Student: The target is an Aspergillus protein containing a heterokaryon incompatibility domain, possibly just one domain of it, and the design is a 64-residue minibinder.

Target: MNSRLTVLIYRAETDEPCHWAIWIKDANAKSIVLQVGLNKDGYCVEEPIFRDPLLSKRIKHAVYCGTIPSGEQDLALSIIQNYPVNNESATWNCQAWIMEVLEGMEQTGLLHIAPGSRTTLGSMRQKV

Starting design: QKLSGLAFNIGVKSNPKHAKAFKKLAKKYKLKVDDGVLYVPDVTEEQLDKFFDELAEEFERLRQ

Where do they meet?

Tutor: The binder's first strand pairs with the target strand carrying A62, V63 and Y64. Its second helix runs past target R4, K25 and Y64 toward the loop holding H112 and P115. All structures and outcomes here are computer predictions, with no lab measurement behind them.

Student: How does N9L+N15Y compare with the starting design?

Tutor: It probably outperforms it, and becomes the working design. Binder L9 keeps the backbone hydrogen bonds to target A62 and Y64 and the contact with V63, trading T120 for H61 and M124. Y15, in a loop, reaches target P115 and G116, where asparagine had no steady contact. Both plausibly bury more nonpolar surface, but their shares can't be separated.

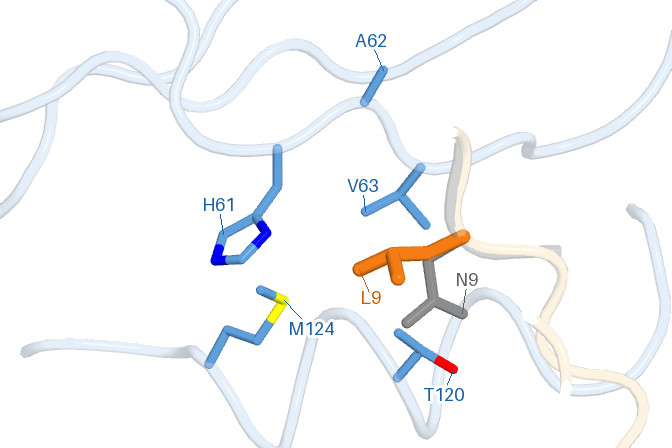
N9L beside target H61, A62, V63, T120 and M124, with the old side chain gray, the new one orange and target residues blue. Dashes in these pictures mark polar contacts in a single prediction; the text goes by what most predictions agree on, which may be fewer bonds.

Student: Would L3Q make a stronger or weaker binder?

Tutor: Neither; the prediction is comparable, so L3 stays. Glutamine gives up this first-strand position's contact with target L54, which appears dispensable.

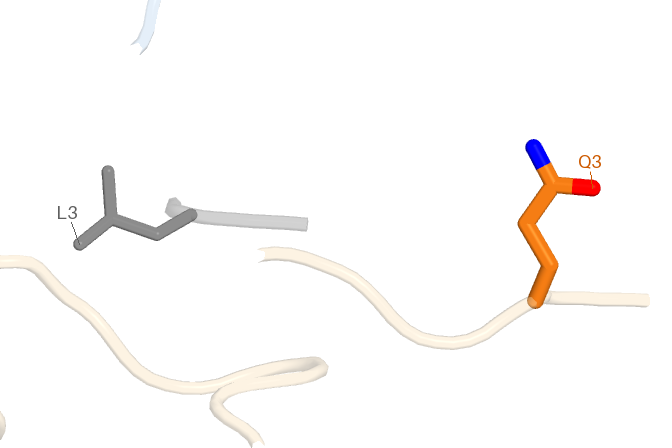
L3Q, with the old binder overlaid on the new pose and no target residue near enough to draw.

Student: Which binds more tightly, the F8L candidate or the working design?

Tutor: The working design, as modelled. Binder F8 lies against target T6, W23 and A62, while leucine retains only A62. The strand pairing also shifts: binder A7 gains backbone bonds to target K60 and H61, and L9 loses its bond to Y64. Leucine may seat the strand less well.

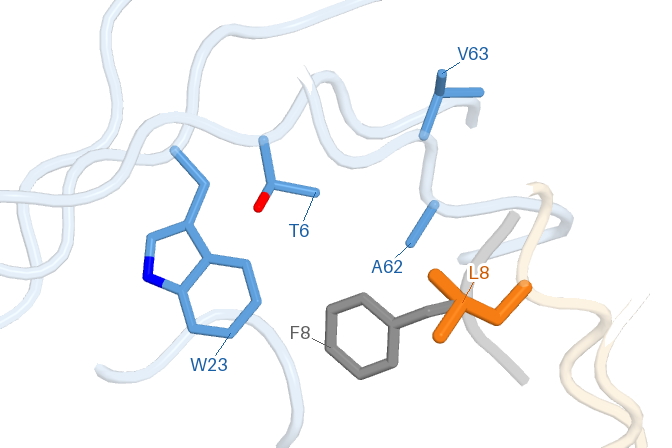
F8L with target T6, W23, A62 and V63.

Student: How does G11F+L55M measure up?

Tutor: It probably underperforms the working design. F11, in the loop after the first strand, rests on target T120, and M55 in the second helix meets target Y64 as leucine did. However, binder F8, I10 and F59 lose target T6, Y64 and A114, respectively. The ring may be too bulky, though methionine could also be responsible.

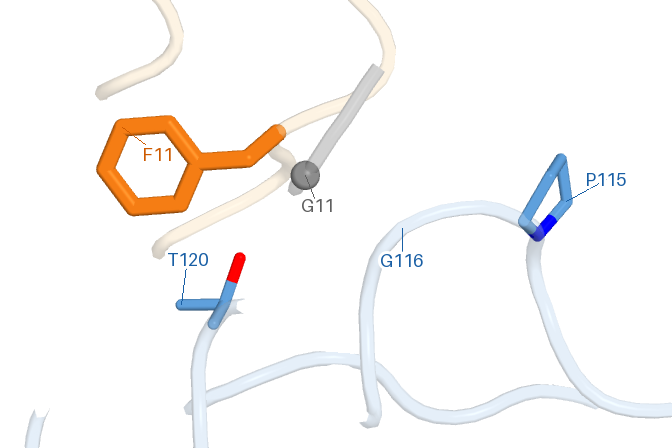
G11F with target P115, G116 and T120.

Student: Is L9I+F52H stronger or weaker?

Tutor: It is predicted to be comparable, and isn't kept. Isoleucine reproduces leucine's contacts, as suits a similar hydrophobe. In the second helix, H52 retains target R4 but loses Y64. Binder D53 gains a salt bridge to target R4 while E45 loses one to K25, so gains and losses may cancel.

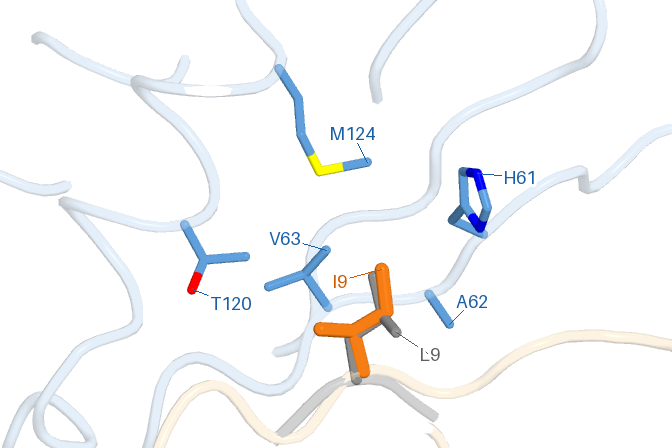
L9I with target H61, A62, V63, T120 and M124.

Student: Which holds tighter, F8Y+L55Y or the working design?

Tutor: The working design, by a large predicted margin. Both tyrosines keep their predecessors' target partners, T6, W23 and A62 for position 8 and Y64 for 55, although binder I10 loses Y64. That hardly explains such a drop. A buried hydroxyl or crowding around Y64 could be the cost.

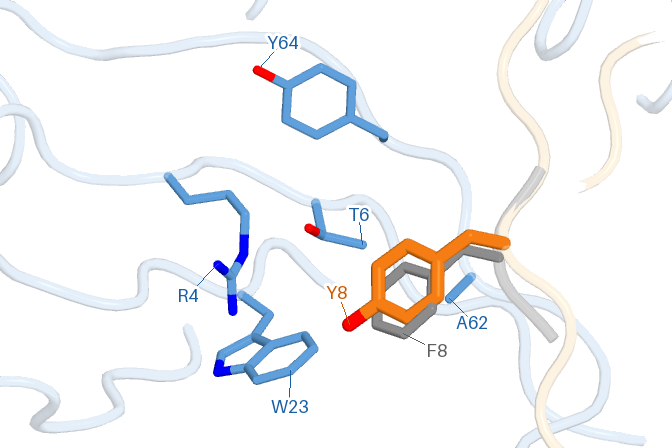
F8Y with target R4, T6, W23, A62 and Y64.

Student: How does F8L+D53N fare?

Tutor: It probably falls far below the working design. Binder L8 leaves target T6, W23 and A62 and only grazes Y64. N53, in the second helix, loses target M1 and just brushes R4. Since F8L alone costs less, removing the negative charge near R4 may add to the damage.

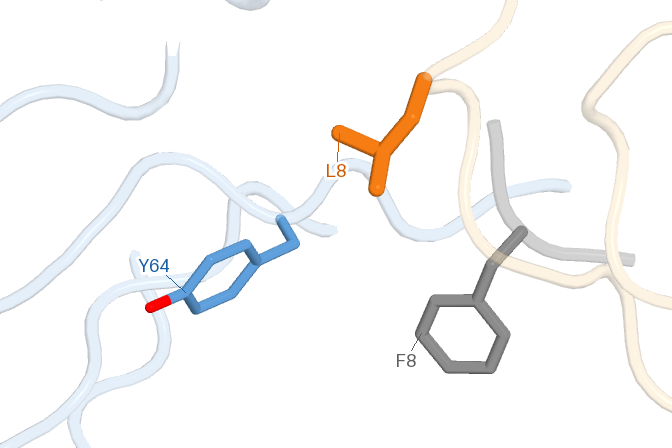
F8L near target Y64, with the old binder overlaid on the new pose.

Student: Would you call G11A+V43I stronger or weaker?

Tutor: Stronger, by prediction, and both swaps enter the working design. Binder G11 only skimmed target P115, G116 and T120; alanine's methyl settles on T120. Binder V12 gains target P115, though F59 loses it and L9 loses H61 and M124. Position 43, in the third strand, has no steady target contact either way, so any effect there is presumably indirect.

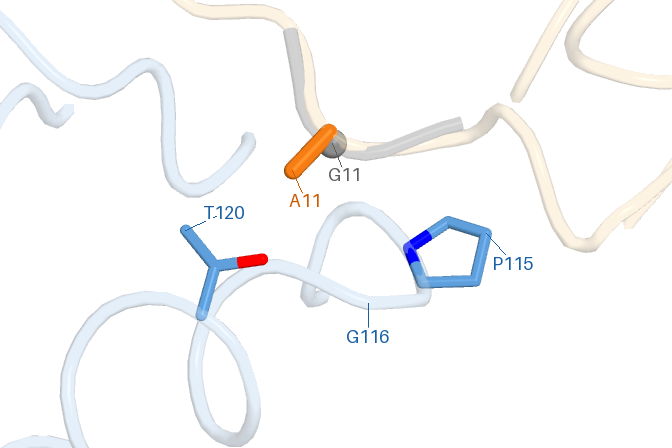
G11A with target P115, G116 and T120.

Student: Which binds more tightly, Y29F+D53E or the working design?

Tutor: The candidate is expected to, so it takes over. Position 29, in the first helix, stays off the target, and E53 touches target M1 as aspartate did. The contacts don't explain the gain. Glutamate generally suits helices better, which might steady the binder.

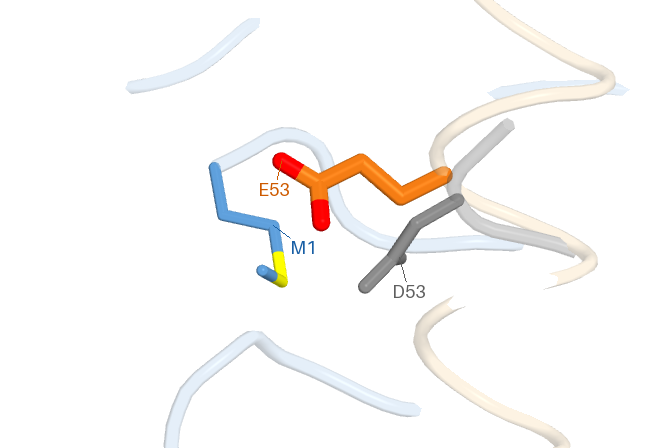
D53E with target M1.

Student: What is the effect of L9T+Y15P?

Tutor: It probably underperforms by a lot. Binder T9 keeps the backbone bonds and target V63, but offers less nonpolar surface. Proline at 15 retains target P115 and loses G116. Binder A11 and V12 also lose their contacts as K13 and S14 gain others, suggesting proline reshapes the loop, although neither swap is isolated.

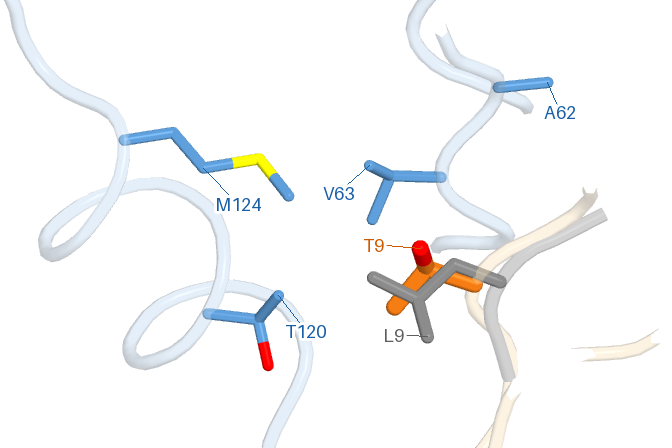
L9T with target A62, V63, T120 and M124.

Student: Does A11G make it stronger or weaker?

Tutor: Weaker, in the prediction, so alanine stays. Glycine returns to skimming target T120, and binder V12 loses target P115. This single swap shows the methyl contributes, perhaps by filling a small gap and stiffening the loop.

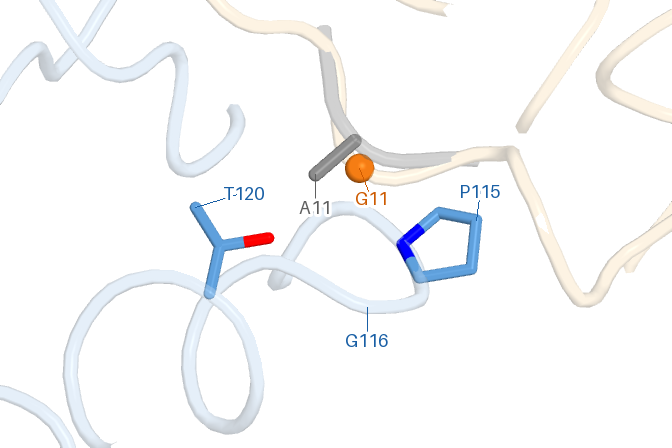
A11G with target P115, G116 and T120.

Student: Between F8I and the working design, which binds more tightly?

Tutor: Neither; they look equivalent as modelled, and F8 remains. Isoleucine exchanges target T6, W23 and A62 for Y64, so a ring is apparently not essential. Its branched shape favors strands, which might explain why it is tolerated where leucine, in an earlier background, is not.

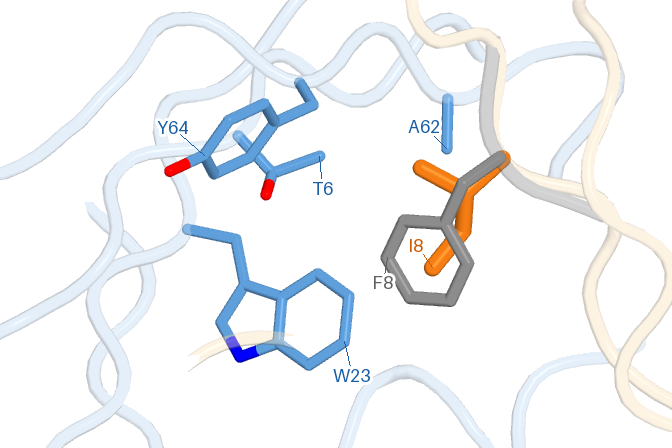
F8I with target T6, W23, A62 and Y64.

Student: How does L9S+D49E compare?

Tutor: It probably underperforms. Binder S9 keeps the strand pairing and target V63, and adds a hydrogen bond to H61. In the second helix, E49 preserves aspartate's salt bridges to target R4 and K25. Binder L6 and I10 lose target L54 and Y64. With the charge pairs intact, I suspect the small polar serine, but can't exclude glutamate.

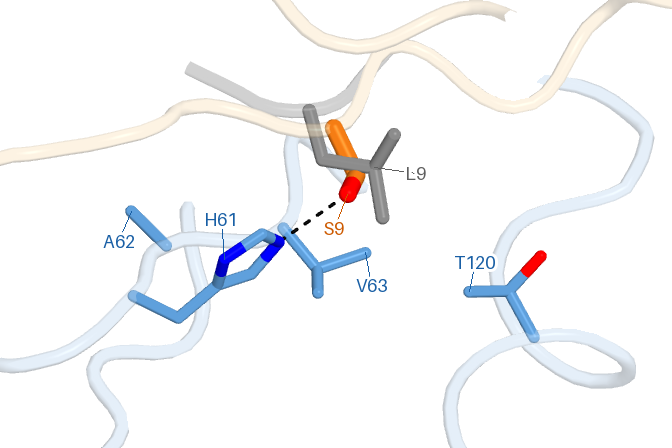
L9S with target H61, A62, V63 and T120.

Student: Would A7I+E60V be stronger or weaker?

Tutor: Much weaker, computationally. Binder I7 forms a backbone bond to target A62, which alanine scarcely reached. But valine near the second helix's end can't make E60's hydrogen bond to target H112, and binder V12 loses target P115. The missing bond and valine's poor fit to helices are plausible causes, though I7 may contribute.

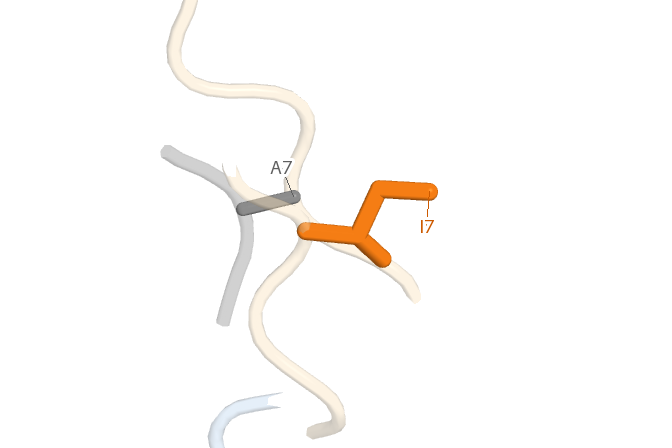
A7I, with no target residue near enough to draw.

Student: Which binds more tightly, P41E or the working design?

Tutor: P41E, according to the prediction, and it is carried forward. Neither residue at this third-strand position touches the target steadily. Binder L3 leaves target L54, and binder E45 no longer sits near the like-charged target D52. Relieving that repulsion, or freeing the backbone from proline, might help indirectly.

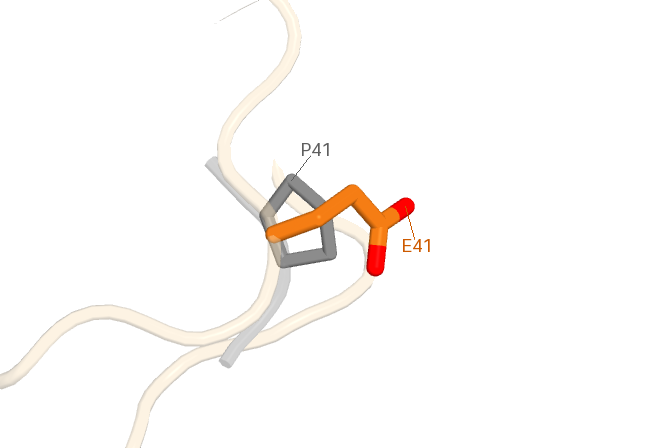
P41E, with no target residue near enough to draw.

Student: How does E45Y+E53L affect it?

Tutor: It probably matches the working design, which stays. In the second helix, Y45 trades a salt bridge with target K25 for a hydrogen bond to D52 and packing against D52 and L54. L53 meets target M1, R4 and A27, where glutamate only grazed M1. Binder D49 also loses target K25, so new packing may merely offset lost charge pairs.

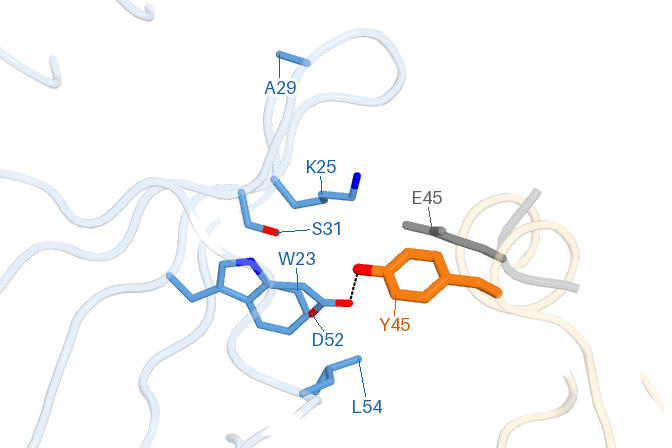
E45Y with target W23, K25, A29, S31, D52 and L54.

Student: Is E53F stronger or weaker?

Tutor: Neither; predicted binding is comparable, and E53 stays. Phenylalanine lies more fully against target M1, but that chain end may be too mobile to reward it.

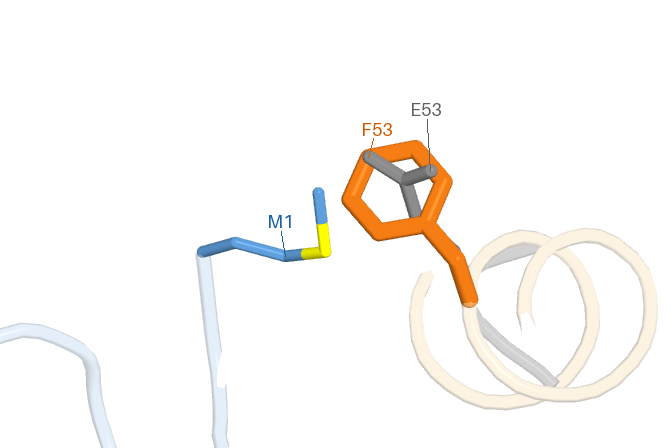
E53F with target M1.

Student: Which design is best overall?

Tutor: The one carrying N9L+G11A+N15Y+Y29F+P41E+V43I+D53E. It is predicted to be far better than the start, with a confidently modelled interface.

Final design: QKLSGLAFLIAVKSYPKHAKAFKKLAKKFKLKVDDGVLYVEDITEEQLDKFFEELAEEFERLRQ

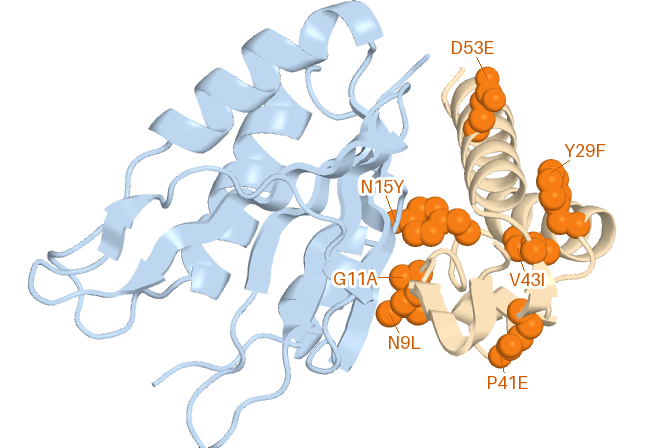
The final complex, with the target pale blue, the binder pale orange and side chains that differ from the start as orange spheres.

Student: So what does this target want from a binder?

Tutor: The predictions favor a strand paired with target A62 and Y64, carrying leucine or isoleucine at binder 9 against target V63, and phenylalanine or isoleucine at 8. In the following loop, they favor alanine at 11 against target T120, with V12 and Y15 on target P115.

Along the second helix, the favored design covers target Y64 with F52, L55 and F59, pairs acidic 45 and 49 with target K25 and R4, and offers E60 to target H112. These roles rest on contacts and paired swaps, so they are less certain. Glutamate at 41 is favored without touching the target, while extra hydrophobic bulk at 53 brings no predicted gain.

The predictions argue against leucine at 8 and glycine at 11. More tentatively, since the swaps come in pairs, they disfavor tyrosine at 8 or 55, serine or threonine at 9, a large ring at 11, proline at 15, asparagine at 53 and valine at 60.